# Mutating an antibody Fv against a Bacteroidales thiol:disulfide interchange protein

Target, a thiol:disulfide interchange protein from Bacteroidales: MTQVPEAAELLRRFKEAQANSAGIKISPIKTEKLLKEGTQFPDFTATDLDGRKWSNADVKGKVMVLNIWYTGCSPCRAEMSELSTWKDEMPEVMFFSSTYESAEIARPVIESQKFNWIPLVNNSSFIKYVGNNGYPLTAVIDKNGIIVMVEYGTSASKREALKQKIKSLVTH

Starting Fv (chains numbered sequentially; H: marks heavy, L: light, and target residues have no prefix): VH: EVQLQQSGAELVRPGALVKLSCKASGFSINDPAMHWVKQRPEQGLEWIGRINLNNGDTIYDPKFQGKASITADTSSNTAYLQLSSLTSEDTAVYYCARRDYDLASYALAYWGQGTSVTVSS VL: DIQMTQSPASLSVSVGETVTITCRASENIYSNLAWYQQKQGKSPQLLVYAARSLLDGVPSRFSGSGSGTQYSLKINSLQSEDFGNYYCQHHFVTRPGTFGGGTKLEIK

Modelled complex:
Amino acid sequence: MTQVPEAAELLRRFKEAQANSAGIKISPIKTEKLLKEGTQFPDFTATDLDGRKWSNADVKGKVMVLNIWYTGCSPCRAEMSELSTWKDEMPEVMFFSSTYESAEIARPVIESQKFNWIPLVNNSSFIKYVGNNGYPLTAVIDKNGIIVMVEYGTSASKREALKQKIKSLVTH
Amino acid sequence: EVQLQQSGAELVRPGALVKLSCKASGFSINDPAMHWVKQRPEQGLEWIGRINLNNGDTIYDPKFQGKASITADTSSNTAYLQLSSLTSEDTAVYYCARRDYDLASYALAYWGQGTSVTVSS
Amino acid sequence: DIQMTQSPASLSVSVGETVTITCRASENIYSNLAWYQQKQGKSPQLLVYAARSLLDGVPSRFSGSGSGTQYSLKINSLQSEDFGNYYCQHHFVTRPGTFGGGTKLEIK
């Protein structure tokens, strides 16, 4: 279940049916739940590879960075060694990775890539934030829990912009 | 109050088997890992492995596979370390240890008092 | 497996001196490093986590530093209660924690 209220799901189905009959392309209700810069990062609870539970309480007052990935995403895997250096440079930042895949599926990739972010697994609740925009998704959340940057996909220039944003939040 | 209480000292013969216990109290169910660490006399610390007290899943250092078996009783929050085919190399103090759930770290903040195992021919 | 090489193996110093203990990892451990103190006959005690973060209650004369593969524990103005053994350990969620070989700190 997507944790969308039952009434909201019925409304979404209704709107899709009407748009389809009129020939109007309408975004699924899931795109309305995308992460939006300037808003509060949603409450979450997730479990890492070692069985440790993490939530909003663990990041209170800290900069948080979230990378949403999966094992079949070549660009996700290709950037992991660079992302790992960010944690060494900014150890006060809470770096999380998240996949909907199980610990069994994710562990070999994380180990082979030596990806050192806190590895959340079995976390299908974050799939909705990616929507139709593709992987990876990287989000930067400030010390007040406000989303300050959301990036889909990856490139050298995108990673540099993300890194500079994270650095600006830590130096204040 | 946070406590790790370990079982008492063991004097055992070579080739025998020993089972040590560590009971945890005052810890968060949200960080269920219990670690075991070996320390030979006047030597350093060696990580043996860890168990998830909620589901029994284990990870071992390869050097201890076949030597150590870690189990748990989730109803009593107790982990066990079983050592088999004992030799003089197994004479050591064995510690259980856990993380502090409130730290954003995987460092071992809490340690039991240790259990001395002496393997004597 | 990540190898942790700790130096020196032992150190004989006087109260009031400044001591630096080093720990080298065989590969980048990204500040996932802890320092422990163990006094004779006692369990290890955590001093520093995340390479540089001092646990509450640890005296400010202790400090951790370093990044990448090179880390240090510094004890300024050594006190008599600081003698004992010191160990580093790396921590990854997905990899076994490996300890350094230890440093015995003795009174001169």
């Amino acid at each position: 279940m997507t944790q969308v209220p039952e009434a909201a799901e019925l409304l979404r189905r209704f709107k899709e049916a009407q748009a389809n009959s009129a020939g109007i392309k309408i975004s699924p209700i899931k795109t309305e739940k995308l992460l939006k810069e300037g808003t509060q990062f949603p409450d979450f609870t997730a479990t890492d590879l070692d069985g440790r539970k993490w939530s909003n309480a663990d990041v209170k007052g800290k900069v948080m960075v979230l990378n949403i990935w999966y094992t079949g995403c070549s660009p996700c895997r290709a950037e992991m060694s660079e992302l790992s250096t960010w944690k060494d440079e900014m150890p006060e930042v809470m770096f999380f990775s998240s996949t909907y895949e199980s610990a069994e599926i994710a562990r070999p990739v994380i180990e082979s890539q030596k990806f050192n972010w806190i590895p959340l697994v079995n976390n299908s609740s974050f799939i909705k934030y990616v929507g139709n925009n593709g992987y990876p998704l990287t989000a930067v959340i400030d010390k007040n829990g406000i989303i300050v940057m959301v990036e889909y996909g990856t490139s050298a220039s995108k990673r540099e912009a993300l890194k500079q944003k994270i650095k600006s939040l830590v130096t204040h | 109050e946070v406590q790790l209480q370990q079982s008492g000292a063991e004097l055992v013969r070579p080739g025998a088997l020993v089972k040590l216990s560590c009971k945890a109290s005052g810890f968060s169910i949200n960080d269920p890992a219990m670690h075991w660490v070996k320390q030979r006399p006047e030597q350093g610390l060696e990580w043996i492995g860890r168990i998830n007290l909620n589901n029994g899943d284990t990870i071992y250092d390869p050097k201890f596979q076949g030597k150590a078996s870690i189990t748990a009783d989730t109803s009593s929050n107790t982990a066990y370390l079983q050592l088999s085919s004992l030799t003089s190399e197994d004479t050591a103090v064995y510690y259980c240890a856990r993380r502090d759930y409130d730290l954003a770290s995987y460092a071992l903040a809490y340690w039991g008092q240790g259990t001395s195992v002496t393997v004597s021919s | 497996d990540i190898q942790m090489t700790q130096s020196p193996a032992s150190l004989s110093v006087s109260v009031g001196e400044t001591v630096t203990i080093t720990c080298r990892a065989s590969e980048n451990i990204y500040s996932n490093l802890a320092w422990y103190q163990q006094k004779q006959g006692k369990s290890p005690q955590l001093l520093v986590y995340a390479a540089r973060s001092l646990l509450d209650g640890v005296p400010s004369r202790f400090s951790g530093s370093g990044s990448g593969t090179q880390y240090s524990l510094k004890i300024n103005s050594l006190q008599s209660e600081d003698f004992g053994n010191y160990y580093c350990q790396h921590h990854f969620v997905t990899r076994p924690g490996t300890f350094g070989g230890g440093t015995k700190l003795e009174i001169k």

All binding outcomes here are judged from the interfaces of predicted structures, so both structures and outcomes are computed, not measured.

## Step 1

Problem: H:Asp31 salt-bridges Arg52, H:Tyr106 hydrogen-bonds to Asp48, and L:Tyr30 lies against Ser84, Thr85 and Asn116. What follows from H:Asp31 to Gly, H:Tyr106 to Leu and L:Tyr30 to Gln?

Solution: The set is predicted to weaken binding greatly, and no reliable pose emerges. Removing a charge and two aromatic rings probably costs too much. The starting design remains the running best.

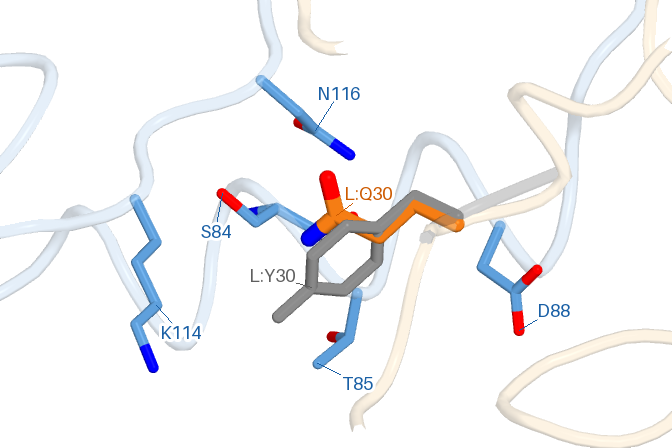
L:Tyr30 to Gln overlaid on the earlier pose, with the old side chain gray, the new orange, and target residues including Ser84, Thr85 and Asn116 blue. These views use one predicted model apiece and draw its polar contacts as dashes; some don't hold up in repeat predictions, and the text doesn't count them.

## Step 2

Problem: L:Val93 rests on Asp50 and Pro119, while L:Arg95 grazes Lys114. How do L:Val93 to Gly and L:Arg95 to Asn fare?

Solution: Predicted binding weakens sharply, and both are dropped. The pose is uncertain, but glycine plausibly leaves a gap beside Pro119.

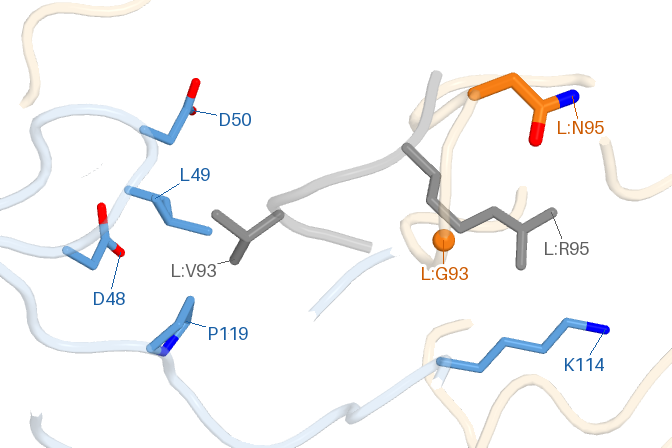
L:Val93 to Gly and L:Arg95 to Asn, overlaid on the earlier pose near Asp50, Lys114 and Pro119.

## Step 3

Problem: H:Ala104 touches Met94, L:Ser31 hydrogen-bonds to Asp88, and L:Asn32 brushes Lys87 and Asn116. What do H:Ala104 to Leu, L:Ser31 to Ala and L:Asn32 to Asp do?

Solution: They are predicted to strengthen binding greatly, giving a new running best. H:Leu104 meets Met94, L:Ala31 rests on Asp88, and L:Asp32 hydrogen-bonds to Asn116. Elsewhere, L:Arg52 pairs with Asp88, L:Phe92 reaches Phe115 and L:Thr94 bonds to Glu111, while H:Ser105 releases Arg52 and L:Tyr30 leaves Asn116. Leucine may suit the nonpolar methionine, and alanine may free Asp88 for its salt bridge, but no mutation can be credited alone.

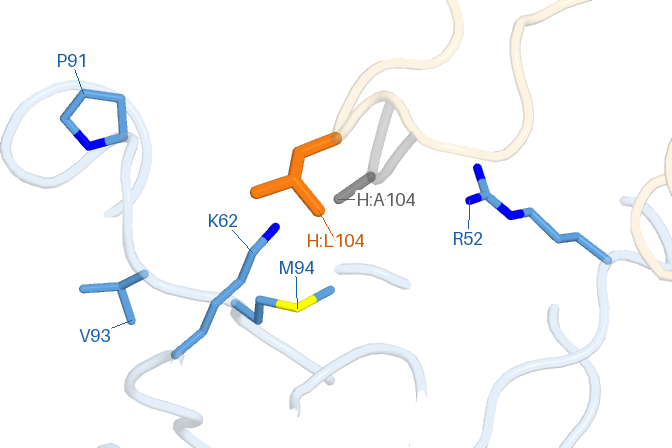
H:Ala104 to Leu beside Pro91 and Met94.

## Step 4

Problem: L:Glu27 packs against Lys114 and salt-bridges it; L:His91 has no steady target contact. What comes of L:Glu27 to Asp with L:His91 to Thr?

Solution: Binding is predicted to strengthen greatly, and both join the running best. L:Asp27 keeps the salt bridge, and L:Thr91 makes no steady contact. The contacts do not explain the gain; a shorter acid or a better-seated CDR-L3 might contribute.

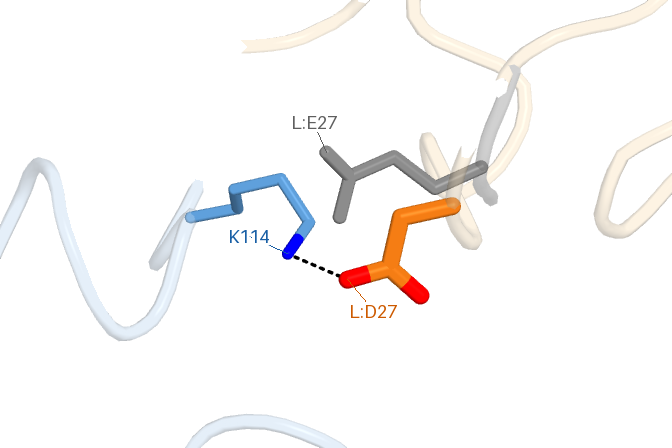
L:Glu27 to Asp beside Lys114.

## Step 5

Problem: L:Asp32 hydrogen-bonds to Asn116, whereas L:His90 lacks a steady target partner. What happens with L:Asp32 to Asn and L:His90 to Ile?

Solution: The pair is predicted to weaken binding severely and is discarded. No dependable pose results. Asn116 may prefer a charged hydrogen-bond acceptor, or L:His90 may support CDR-L3.

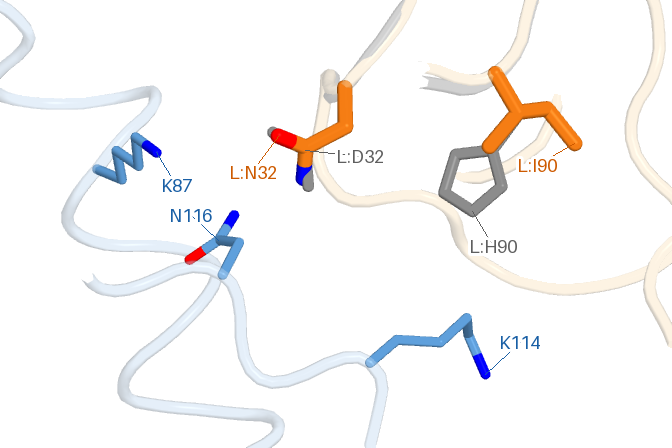
L:Asp32 to Asn and L:His90 to Ile, overlaid on the earlier pose with Lys87, Lys114 and Asn116.

## Step 6

Problem: L:Tyr30, in CDR-L1, now spans Ser81, Ser84, Thr85 and Lys114; L:Thr91 has no steady contact. How do L:Tyr30 to Asn and L:Thr91 to Asn compare?

Solution: Modelled binding is much weaker, so the running best stands. L:Asn30 reaches only Ser84 and Thr85, and L:Thr94 leaves Arg107, although L:Asp32 gains a salt bridge to Lys87. A small amide probably cannot cover the target helix as the ring does.

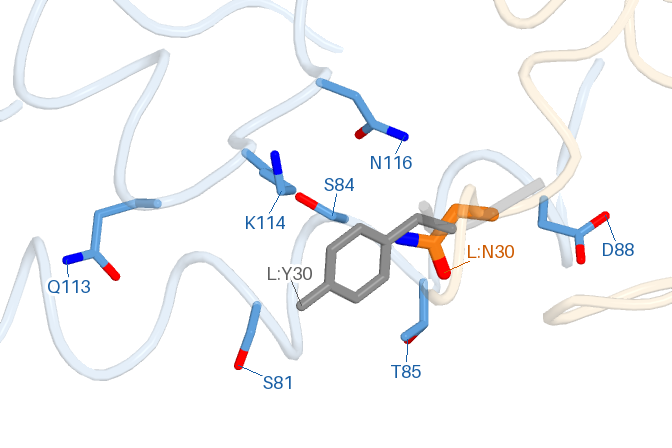
L:Tyr30 to Asn near Ser81, Ser84, Thr85 and Lys114.

## Step 7

Problem: H:Leu104 contacts Met94, and L:Val93 sits against Leu49, Asp50 and Pro119. What results from H:Leu104 to Pro and L:Val93 to Pro?

Solution: The prolines are predicted to weaken binding greatly, and neither is kept. H:Pro104 loses Met94, while L:Pro93 retains only Pro119. Lost nonpolar packing and constrained loop backbones likely outweigh new heavy-chain hydrogen bonds to Asp48 and Arg52.

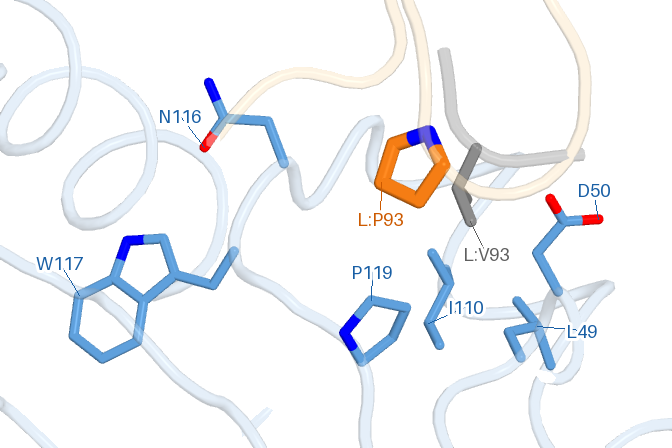
L:Val93 to Pro among Leu49, Asp50 and Pro119.

## Step 8

Problem: H:Tyr101 hydrogen-bonds to Asp50 and leans on Arg52. L:Tyr30 covers the Ser84 patch, and L:Thr94 touches Leu49 and Arg107 while bonding to Glu111. What about H:Tyr101 to His, L:Tyr30 to Met and L:Thr94 to Val?

Solution: A large predicted weakening leaves the running best unchanged. H:His101 loses Asp50 but makes a backbone hydrogen bond with Arg52. L:Met30 loses Ser81 and Lys114, and L:Val94 adds Ile110 but forfeits the Glu111 bond. Each mutation removes a hydroxyl, and the lost polar bonds may matter alongside reduced coverage.

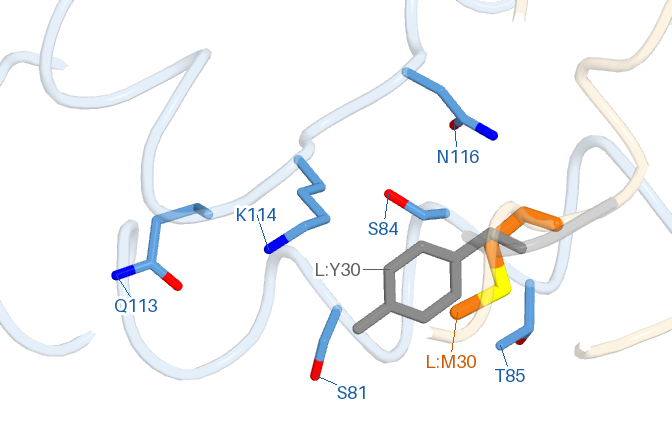
L:Tyr30 to Met near Ser81, Ser84, Thr85 and Lys114.

## Step 9

Problem: H:Arg50 salt-bridges Asp50 near the like-charged Arg107, which H:Ile59 skims. H:Tyr101 engages Asp50 and Arg52. What is expected of H:Arg50 to Asp, H:Ile59 to Ser and H:Tyr101 to Arg?

Solution: They are predicted to weaken binding sharply and are set aside. The Fv has no trustworthy placement. An acid facing Asp50 and a base facing Arg52 would probably both be repelled.

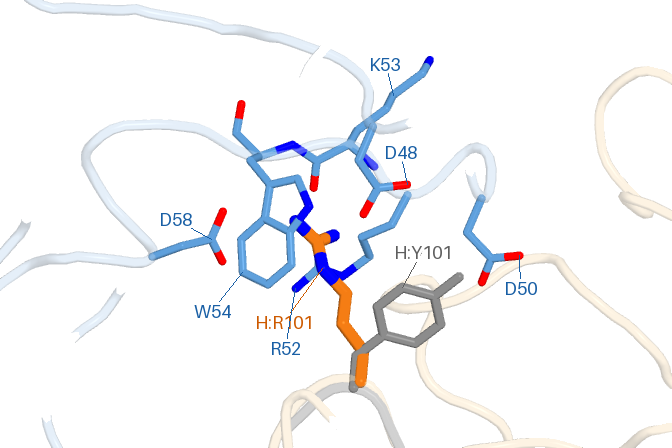
H:Tyr101 to Arg, overlaid on the earlier pose near Asp50 and Arg52.

## Step 10

Problem: H:Ile59 skims Arg107, H:Arg99 salt-bridges Asp50, and H:Tyr101 hydrogen-bonds to that same acid. How do H:Ile59 to Thr, H:Arg99 to Tyr and H:Tyr101 to Leu perform?

Solution: Computed binding weakens greatly, and none is retained. H:Thr59 still skims Arg107, H:Tyr99 only grazes Asp50, and H:Leu101 lies on Arg52 and Trp54. Nonpolar contact apparently cannot replace CDR-H3's polar grip on Asp50.

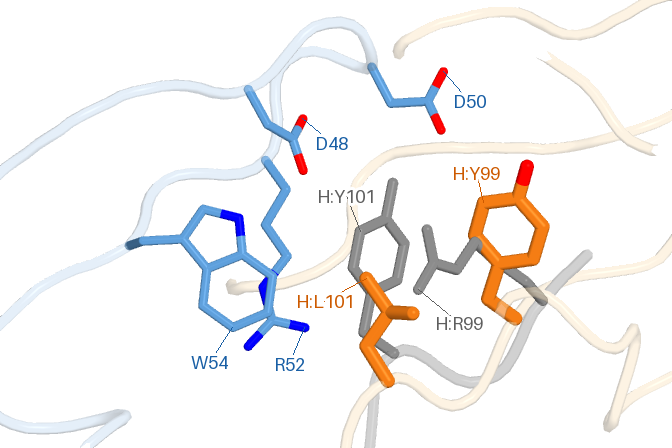
H:Tyr101 to Leu and H:Arg99 to Tyr around Asp50, Arg52 and Trp54.

## Step 11

Problem: H:Asp31 now just brushes Arg52, H:Ala107 has no steady contact, and L:Tyr30 covers the Ser84 patch. What follows H:Asp31 to Thr, H:Ala107 to Asp and L:Tyr30 to Asn?

Solution: Binding is predicted to weaken greatly, so the running best holds. H:Thr31 packs against Arg52, H:Asp107 finds no partner, and L:Asn30 keeps only Ser84. Polar contacts form elsewhere with Asp48, Arg52 and Lys87, but as in step 6, the missing ring may cost more.

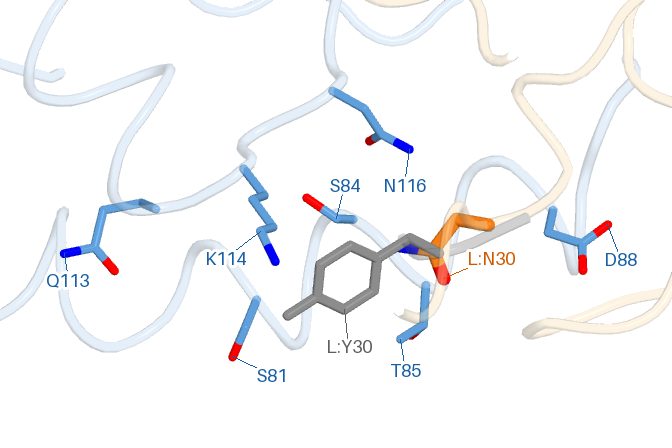
L:Tyr30 to Asn with Ser81, Ser84, Thr85 and Lys114.

## Step 12

Problem: H:Arg99 pairs with Asp50, and L:Asp32 bonds to Asn116. What do H:Arg99 to Asp and L:Asp32 to Asn bring?

Solution: Predicted binding is far weaker, and both are dropped. No pose is convincing. Charge reversal beside Asp50 is a likely cause, though L:Asn32, shared with step 5, may contribute.

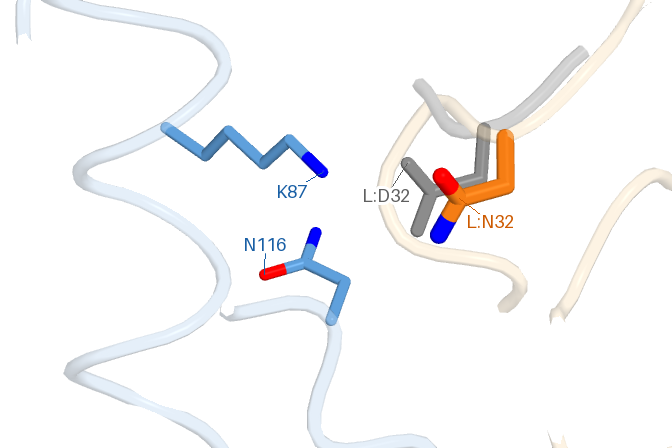
L:Asp32 to Asn, overlaid on the earlier pose near Lys87 and Asn116.

## Step 13

Problem: H:Asp31 lightly touches Arg52, and L:Tyr30 stretches from Ser81 to Lys114. How do H:Asp31 to Glu and L:Tyr30 to Arg fare?

Solution: They are predicted to weaken binding severely and are not kept. H:Glu31 has no steady contact, L:Arg30 holds only Ser84, and neighbouring L:Ala31 and L:Asp32 lose Asp88 and Asn116. A flexible, charged replacement for the ring may unsettle CDR-L1.

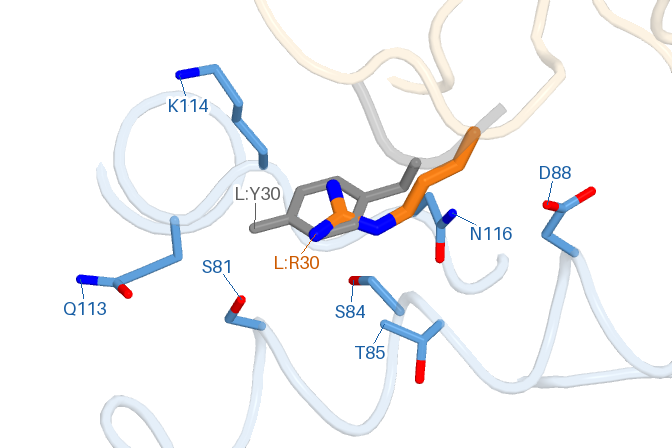
L:Tyr30 to Arg near Ser84, Asp88 and Asn116.

## Step 14

Problem: H:Arg99 salt-bridges Asp50, L:Asp27 salt-bridges Lys114, and L:Thr94 hydrogen-bonds to Glu111. What results from H:Arg99 to Lys, L:Asp27 to Asn and L:Thr94 to Leu?

Solution: The set is predicted to weaken binding, though less drastically, and the running best stays. H:Lys99 preserves its salt bridge, perhaps limiting the damage. L:Asn27 and L:Tyr30 lose Lys114, while L:Leu94 keeps the packing without the hydrogen bond. Those losses probably explain the decline.

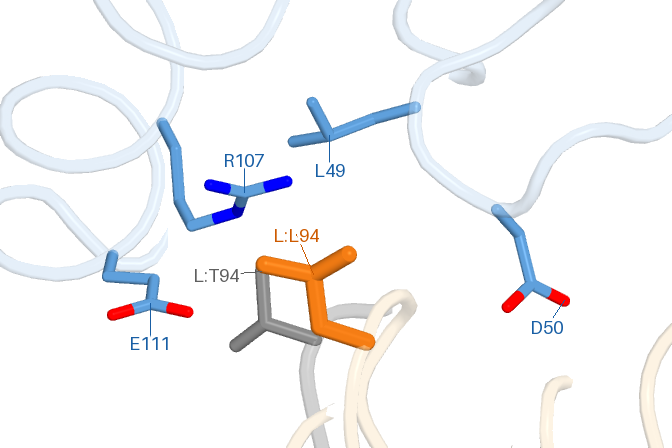
L:Thr94 to Leu among Leu49, Arg107 and Glu111.

## Step 15

Problem: H:Pro32 rests on Gly51, H:Ala33 grazes Asp50, and H:Asn52 skims both. What happens with H:Pro32 to Ser, H:Ala33 to Lys and H:Asn52 to His?

Solution: Modelled binding weakens sharply, and all are discarded. The pose is unresolved. Larger side chains may crowd the Asp50 loop, while losing proline may loosen CDR-H1.

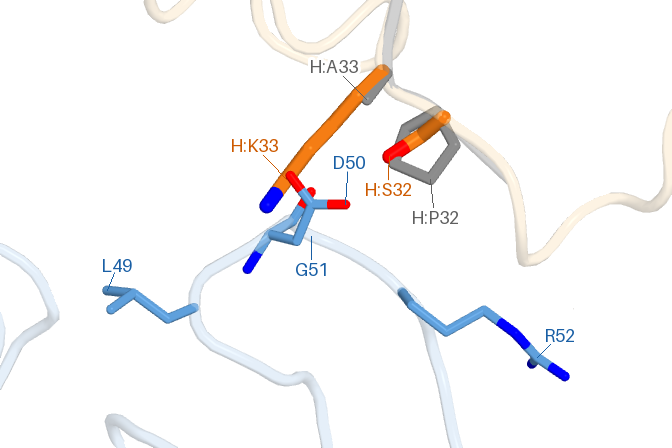
H:Ala33 to Lys and H:Pro32 to Ser, overlaid on the earlier pose by Asp50 and Gly51.

## Step 16

Problem: H:Leu104 contacts Met94, L:Asn28 brushes Lys114, and L:Arg52 in CDR-L2 salt-bridges Asp88. What comes of H:Leu104 to Met, L:Asn28 to Tyr and L:Arg52 to Gly?

Solution: Binding is predicted to weaken greatly, and none carries forward. H:Met104 and L:Tyr28 make much the same contacts as before, but L:Gly52 loses Asp88, and L:Tyr30 slips off Ser81 and Lys114. The missing salt bridge is a plausible cause.

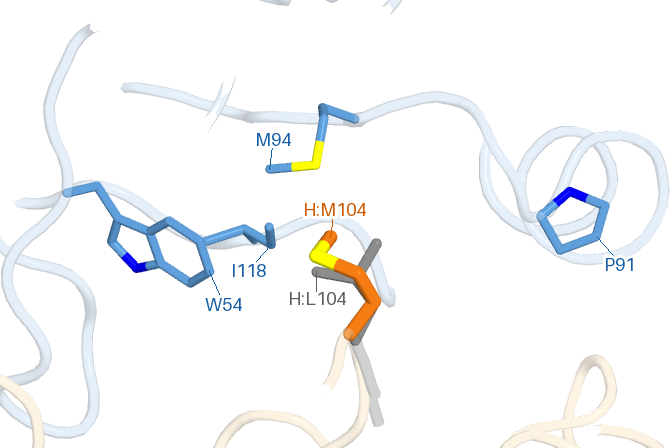
H:Leu104 to Met near Trp54, Pro91, Met94 and Ile118.

## What this target wants from a binder

The overall best design combines the mutations of steps 3 and 4: VH: EVQLQQSGAELVRPGALVKLSCKASGFSINDPAMHWVKQRPEQGLEWIGRINLNNGDTIYDPKFQGKASITADTSSNTAYLQLSSLTSEDTAVYYCARRDYDLLSYALAYWGQGTSVTVSS VL: DIQMTQSPASLSVSVGETVTITCRASDNIYADLAWYQQKQGKSPQLLVYAARSLLDGVPSRFSGSGSGTQYSLKINSLQSEDFGNYYCQHTFVTRPGTFGGGTKLEIK

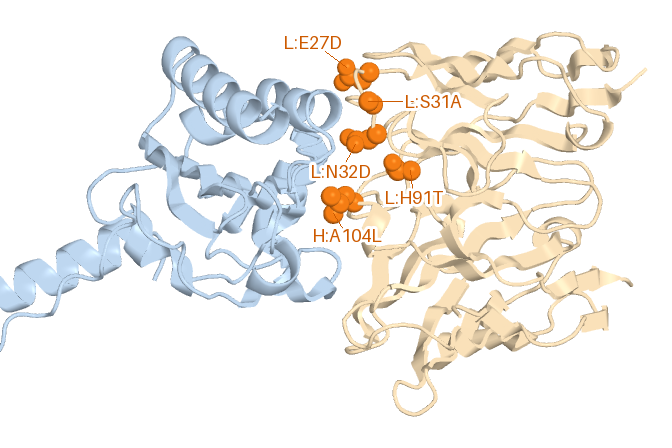
The final complex, with the target pale blue, the binder pale orange and side chains differing from the start as orange spheres.

Because mutations came in groups, preferences at single positions are inferences. Around the target's Asp50 loop, the predictions favor positive charges at H:50 and H:99, a hydrogen-bonding tyrosine at H:101, and compact packing from H:Pro32 and L:Val93. Met94 appears to suit a nonpolar partner such as H:Leu104.

Across the light chain, they favor aromatic coverage from L:Tyr30 on the Ser84 helix and L:Phe92 around Phe115, with a small L:Ala31 beside Asp88. They also favor matched polar partners: L:Asp27 for Lys114, L:Arg52 for Asp88, L:Asp32 for Asn116 and L:Thr94 for Glu111.

They disfavor acids or added bulk facing Asp50, nonaromatic replacements for L:Tyr30, glycine or proline at L:93, and trading salt bridges or hydrogen bonds for packing alone.